# Nanobody edits against an antibiotic biosynthesis monooxygenase

Target, antibiotic biosynthesis monooxygenase from Actinomycetes: MYARVSTYEGSAEDYDRGLEKMKSDIVPQVNDMPGCKGILSMVDRSSGRSLSITLWDSEDAMASTREHANRVRSDAAASTGATITNVAEYEVGVAELS

Starting nanobody, numbered sequentially along the chain: QVQLQESGGGLVQAGGSLRLSCAVSGSVFSIDFVDWYRQAPGKQRELVASLFSSGSTDYADSVKGRFTITRDNAKNTVYLQMNSLKPEDTAVYYCHALVGLGPGGRSYPSYWGQGTQVTVSS

Modelled complex:
């Protein structure tokens, strides 16, 4: 399993304002990409820094979706006023939800 | 240190043209993705154009057919050709890039230019 992690700077208010678009538009688009295993979105309310994590079946699935993910990320940042600061890709050692 | 610098902004009459440049300098191994944003006074920042590593492009509906994003790999420079300019195109234009800093890297830090003003008079 593989993950792409996107980091944003902004405010907790901007993050909250963007949640409807994330749920109604962004999450469905990402879930429809081949090999998608899930998405996490999280915010540090004191700093306004946020993270998006997308999970993928394979390294190839993660790589093949990079271009589409770049477009979705730029659209999301533009609509919320958040600033993209980093994108990084990882192999997942452990993924467990109870 | 990686830096993005925009140039080519200015004052132009409606119907005119400008070409913006975004020069990428510093310890750059690769450019994964470049886009242009704009922000008019009192408005939210807007995505204008994107250039992907594949060579694919994408444009906001408001500029499609009038703006063209291109890249000169030899100069590490991205261009935004803006034709048939309208007063509503008046904004500060920013370039943004995801940049690889080394071979085999899986981290693509984001870099922004300081912006260049475009003013379109009627």
């Amino acid at each position: 399993m593989y993950a792409r992690v996107s980091t944003y700077e902004g405010s907790a208010e901007d993050y909250d304002r963007g949640l409807e678009k994330m749920k109604s538009d962004i999450v469905p688009q990402v879930n429809d990409m081949p090999g998608c295993k899930g998405i996490l979105s999280m915010v540090d309310r004191s700093s306004g820094r946020s993270l998006s994590i997308t999970l993928w079946d394979s390294e190839d699935a993660m790589a093949s979706t990079r271009e589409h993910a770049n477009r979705v990320r730029s659209d999301a940042a533009a609509s919320t006023g958040a600033t993209i600061t980093n994108v990084a890709e990882y192999e997942v050692g452990v993924a467990e939800l109870s | 240190q990686v830096q993005l610098q925009e140039s080519g902004g200015g004052l132009v009459q409606a119907g005119g043209s400008l070409r913006l440049s975004c020069a990428v300098s510093g310890s750059v191994f690769s450019i994964d993705f470049v886009d242009w944003y704009r922000q008019a006074p009192g408005k939210q920042r807007e995505l204008v154009a994107s250039l992907f590593s594949s060579g694919s492009t994408d444009y906001a509906d408001s500029v499609k057919g009038r703006f063209t994003i291109t890249r000169d790999n030899a100069k590490n420079t991205v261009y935004l050709q803006m034709n048939s300019l309208k007063p509503e195109d008046t904004a500060v234009y920013y370039c943004h890039a995801l940049v690889g800093l080394g071979p085999g890297g899986r981290s693509y830090p984001s870099y922004w230019g300081q912006g260049t003003q475009v003013t379109v008079s009627s």

Every structure and effect described here comes from computational prediction rather than measurement.

## Round 1

Phe52Ser in CDR2 and Arg106Ile in CDR3 together are predicted to diminish binding sharply. Phe52 normally rests against the target's helical Glu67, Asn70 and Arg71, while Arg106 forms salt bridges with its Glu59 and Glu89. The variant has no reliable pose, and losing either the ring or the charge could be responsible.

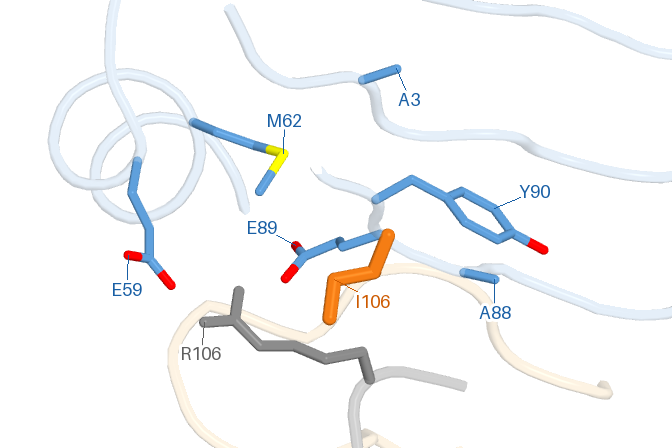
Arg106Ile, overlaid on the earlier pose near Glu59 and Glu89, with the old side chain gray, the new one orange and target residues blue. The close-ups each come from a single predicted structure, whose polar contacts are dashed; the text follows the consensus of the predictions, so the two can differ.

## Round 2

Phe33Lys, in CDR1, is expected to hurt binding. Lysine keeps the contact with target Asn70 and adds a hydrogen bond to target Ser74, but the binder's Asp35 loses its own bond to that serine, so the exchange may offer little.

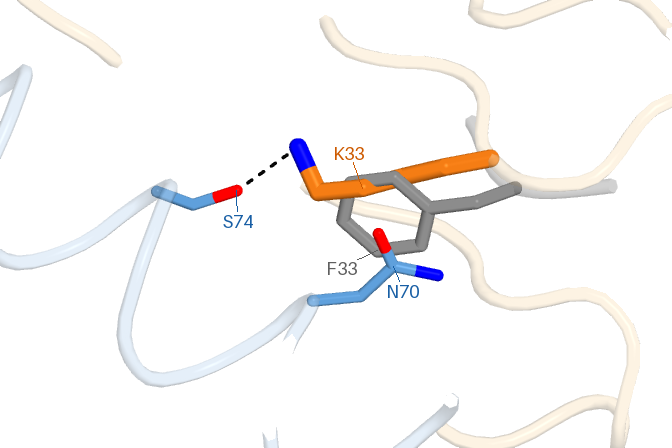
Phe33Lys with target Asn70 and Ser74.

## Round 3

With Tyr108Trp in CDR3, the modelled interaction gets stronger, and this variant becomes the current lead. Tryptophan retains tyrosine's backbone hydrogen bond to Val87 on a target strand and adds packing against the target's Arg66, Val87 and Glu89. The broader ring plausibly covers this surface better, although binder Asp32 loses a hydrogen bond to target Asn70.

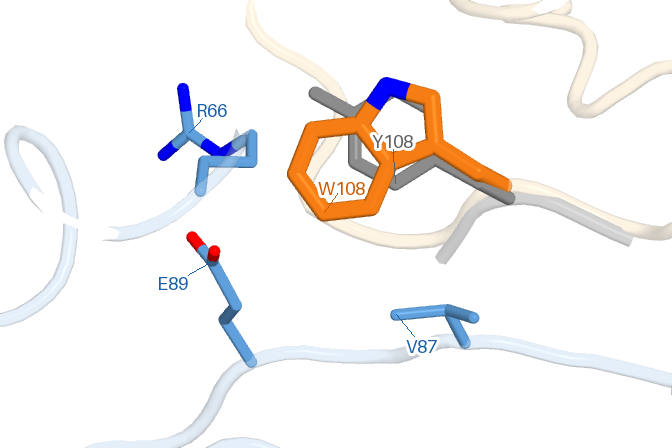
Tyr108Trp with target Arg66, Val87 and Glu89.

## Round 4

Phe52Arg is predicted to impair binding relative to the current lead. Phenylalanine lies across target Glu67, Asn70 and Arg71, whereas arginine packs only against Arg71 and brings a like charge close to it. Reduced packing, with no new bond to compensate, may explain the cost.

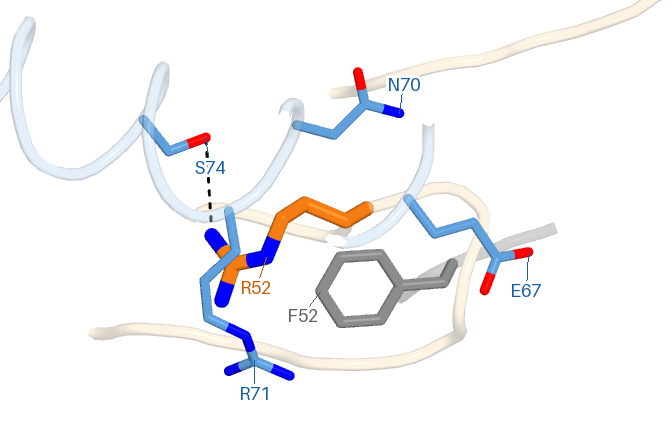
Phe52Arg with target Glu67, Asn70 and Arg71.

## Round 5

The pair Phe33Glu and Trp108Tyr is predicted to be deleterious. Glu33 trades packing on target Asn70 and Ser74 for a hydrogen bond to Ser74. Tyr108 touches and hydrogen-bonds to target Arg66 but gives up packing on Val87 and Glu89. Round 3 suggests that removing tryptophan contributes to the decline.

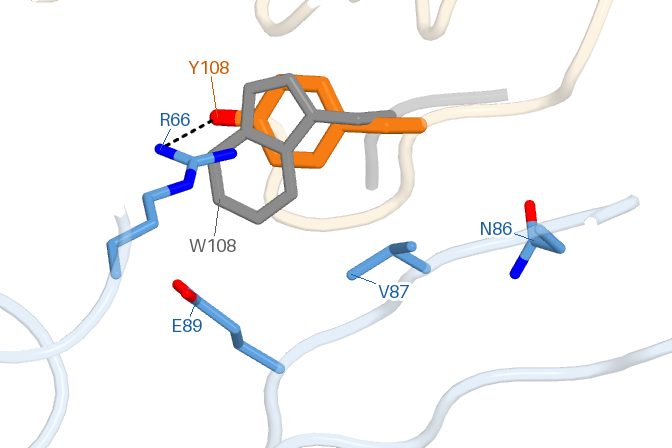
Trp108Tyr with target Arg66, Val87 and Glu89.

## Round 6

Arg106Tyr with Pro109Leu, both in CDR3, is expected to hurt binding severely. No dependable pose emerges. Tyrosine cannot reproduce arginine's salt bridge to target Glu59. Pro109 only grazes target Thr85 and Asn86, but its rigidity may shape the loop, so either edit could matter.

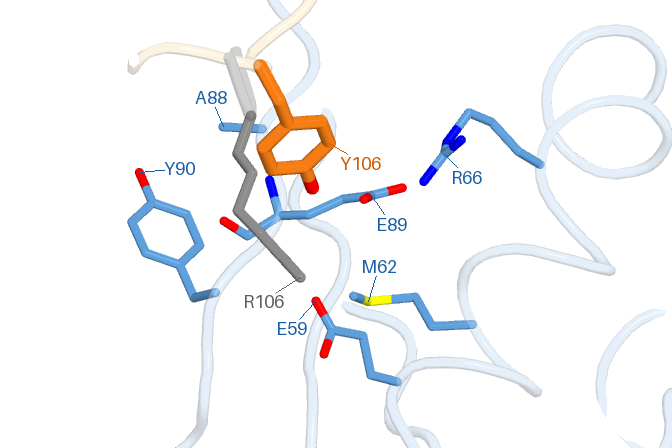
Arg106Tyr, overlaid on the earlier pose near target Glu59 and Glu89.

## Round 7

Ser110His, in CDR3, is predicted to impair binding greatly, leaving the pose uncertain. Serine sits against the target strand at Ile84 and Thr85, hydrogen-bonding to the backbone of both. A histidine ring is probably too bulky for so close an approach.

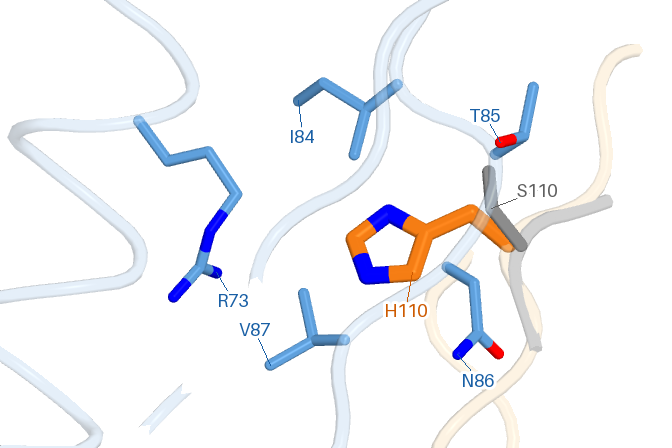
Ser110His with target Ile84 and Thr85.

## Round 8

Phe52Lys combined with Ser110Thr is predicted to be neutral, and neither is kept. Lys52 loses packing on target Glu67, retains Asn70 and Arg71, and gains a hydrogen bond to Ser74. Thr110 preserves serine's contacts and adds a bond to the backbone of target Thr85. The edits may offset each other, but positive charge at position 52 appears tolerable here.

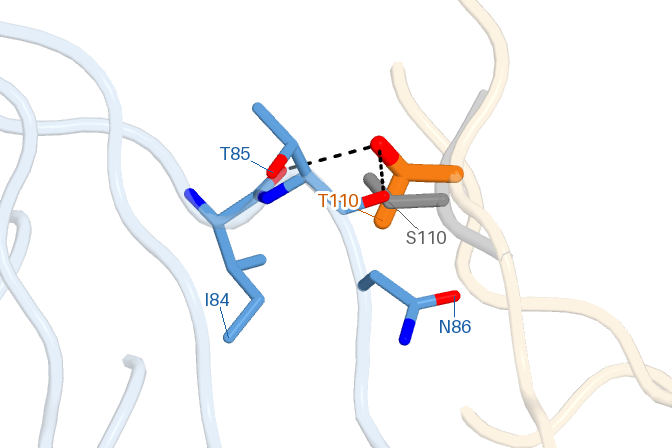
Ser110Thr with target Ile84 and Thr85.

## Round 9

Phe33Tyr leaves the modelled interaction about the same and is not retained. The ring still meets target Asn70 but no longer packs against Ser74, and the added hydroxyl finds no hydrogen-bond partner on the target.

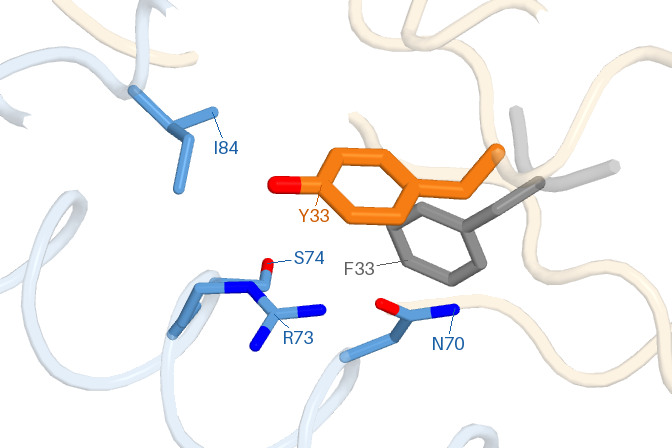
Phe33Tyr with target Asn70 and Ser74.

## Round 10

Together, Phe33Lys and the CDR3 edit Ser107Glu are predicted to boost binding, and both enter the current lead. Glu107 keeps serine's hydrogen bond to target Asn86, while its longer side chain adds packing on Asn86 and Ala88. Lys33 only brushes the target's Asn70, Ser74 and Ile84. Glutamate's reach is a plausible benefit, but it is not tested alone, and lysine's setting differs from round 2.

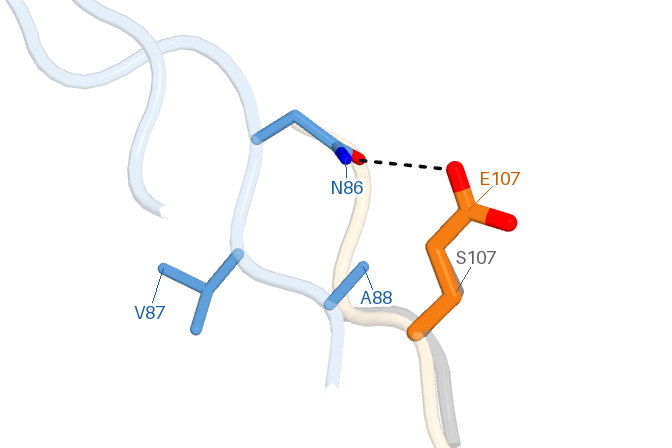
Ser107Glu with target Asn86 and Ala88.

## Round 11

The modelled interaction gets much weaker with Arg106Glu and Glu107Ala, and no trustworthy pose remains. The first puts a negative charge where arginine pairs with target Glu59 and Glu89. The second removes the side chain that bonds to target Asn86 and reaches Ala88. Repulsion is a likely factor, though the effects cannot be separated.

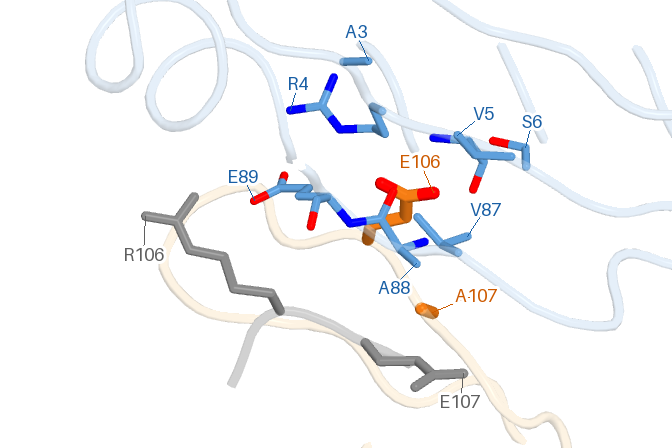
Arg106Glu and Glu107Ala, overlaid on the earlier pose near target Ala88 and Glu89.

## Round 12

Leu98Pro, in CDR3, is predicted to be strongly deleterious. Leucine packs against target Ile84, whereas the variant cannot be placed with confidence. Besides offering less hydrophobic reach, proline restricts the backbone and lacks an amide hydrogen, which may distort the loop.

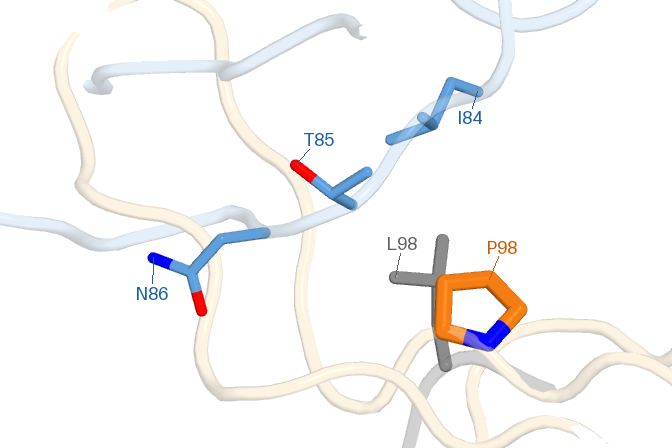
Leu98Pro, overlaid on the earlier pose near target Ile84.

## Round 13

Ser110Gly is expected neither to help nor to hurt, so serine stays. Glycine keeps the backbone hydrogen bond with target Thr85 but loses the side-chain bond and packing there, while binder Lys33 gains a bond to target Ser74. The serine hydroxyl seems dispensable.

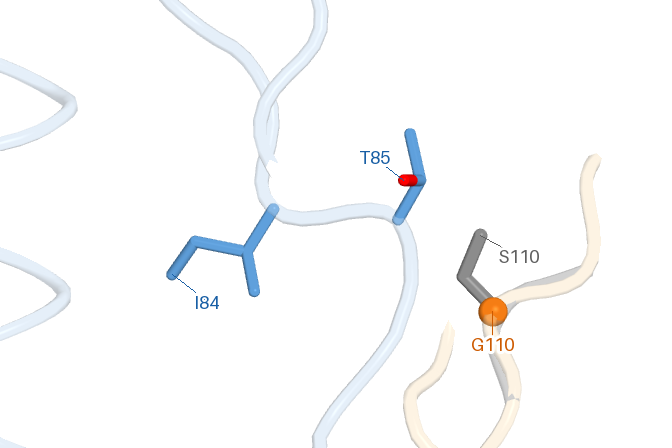
Ser110Gly with target Ile84 and Thr85.

## Round 14

Trp108Tyr, now made alone, is predicted to diminish binding markedly. It removes the indole that spans target Arg66, Val87 and Glu89, and the pose becomes unreliable. This agrees with round 3, although the contacts do not explain why tyrosine supports a pose in earlier designs but not here.

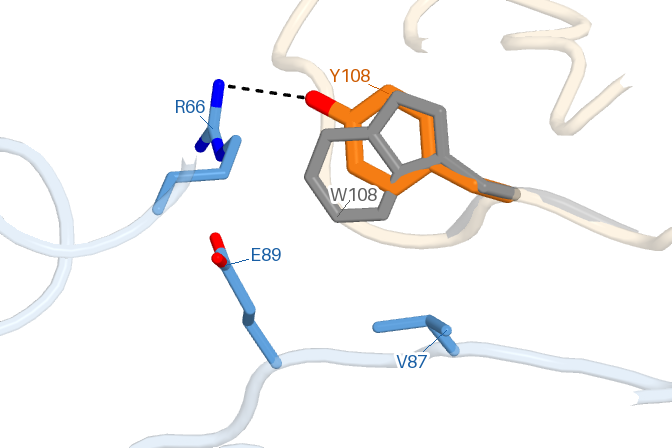
Trp108Tyr with target Arg66, Val87 and Glu89.

## Round 15

Ser110Ala is predicted to improve binding and joins the current lead. Alanine gives up serine's side-chain hydrogen bond but keeps the backbone bond and packing with target Thr85. Elsewhere, framework Arg45 gains a salt bridge to target Glu9. A methyl group may suit this tight spot by supplying contact that glycine lacks without burying a hydroxyl.

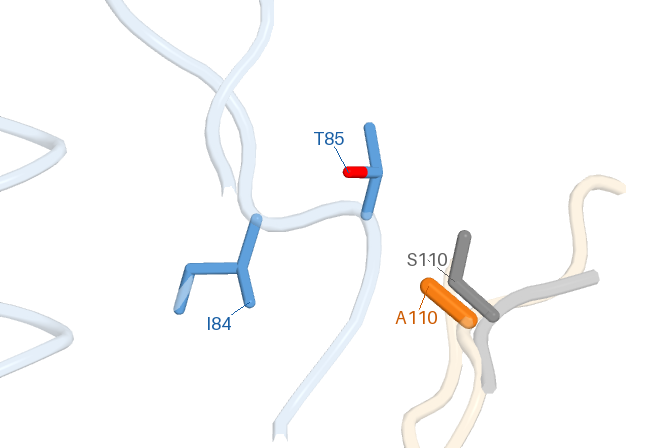
Ser110Ala with target Ile84 and Thr85.

## Round 16

Trp108Met is expected to hurt binding and is not kept. Methionine maintains the backbone bond and packing with target Val87 but loses Arg66 and Glu89. The binder's Arg45 salt bridge and Leu98 packing also disappear. A slender hydrophobic chain apparently cannot replace the broad ring.

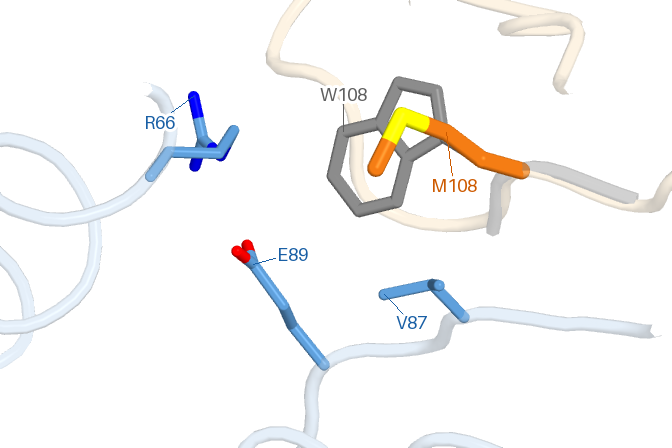
Trp108Met with target Arg66, Val87 and Glu89.

## Final design and what the predictions favor

The best design comes from round 15 and carries Phe33Lys, Ser107Glu, Tyr108Trp and Ser110Ala. Its interface is confidently modelled, and it is predicted to bind far better than the starting nanobody.

Final sequence: QVQLQESGGGLVQAGGSLRLSCAVSGSVFSIDKVDWYRQAPGKQRELVASLFSSGSTDYADSVKGRFTITRDNAKNTVYLQMNSLKPEDTAVYYCHALVGLGPGGREWPAYWGQGTQVTVSS

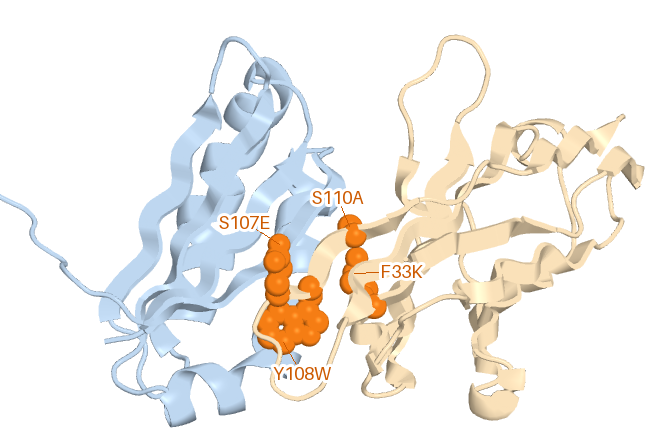
The final complex, with the target pale blue, the binder pale orange and side chains that differ from the start as orange spheres.

The predictions favor a CDR3 that lies along the target strand, with binder residues 106, 108 and 110 making backbone hydrogen bonds to Glu89, Val87 and Thr85. Tryptophan is the preferred residue tried at 108, and a small side chain suits 110, especially alanine. Arg106 complements the target's Glu59 and Glu89, and Leu98 covers its Ile84. Glu107 adds contact with target Asn86 and Ala88, though its predicted benefit is seen only alongside Lys33.

On the target's helical face, the predictions favor keeping Phe52 against Asn70 and Arg71, with binder Asp58 pairing with that arginine. The preference at binder position 33 appears to depend on context. Choices to avoid are histidine at 110, proline at 98, arginine at 52, and tyrosine or methionine at 108. Replacing Arg106 also looks risky: every such variant fares far worse in the modelling, although each carries a second edit.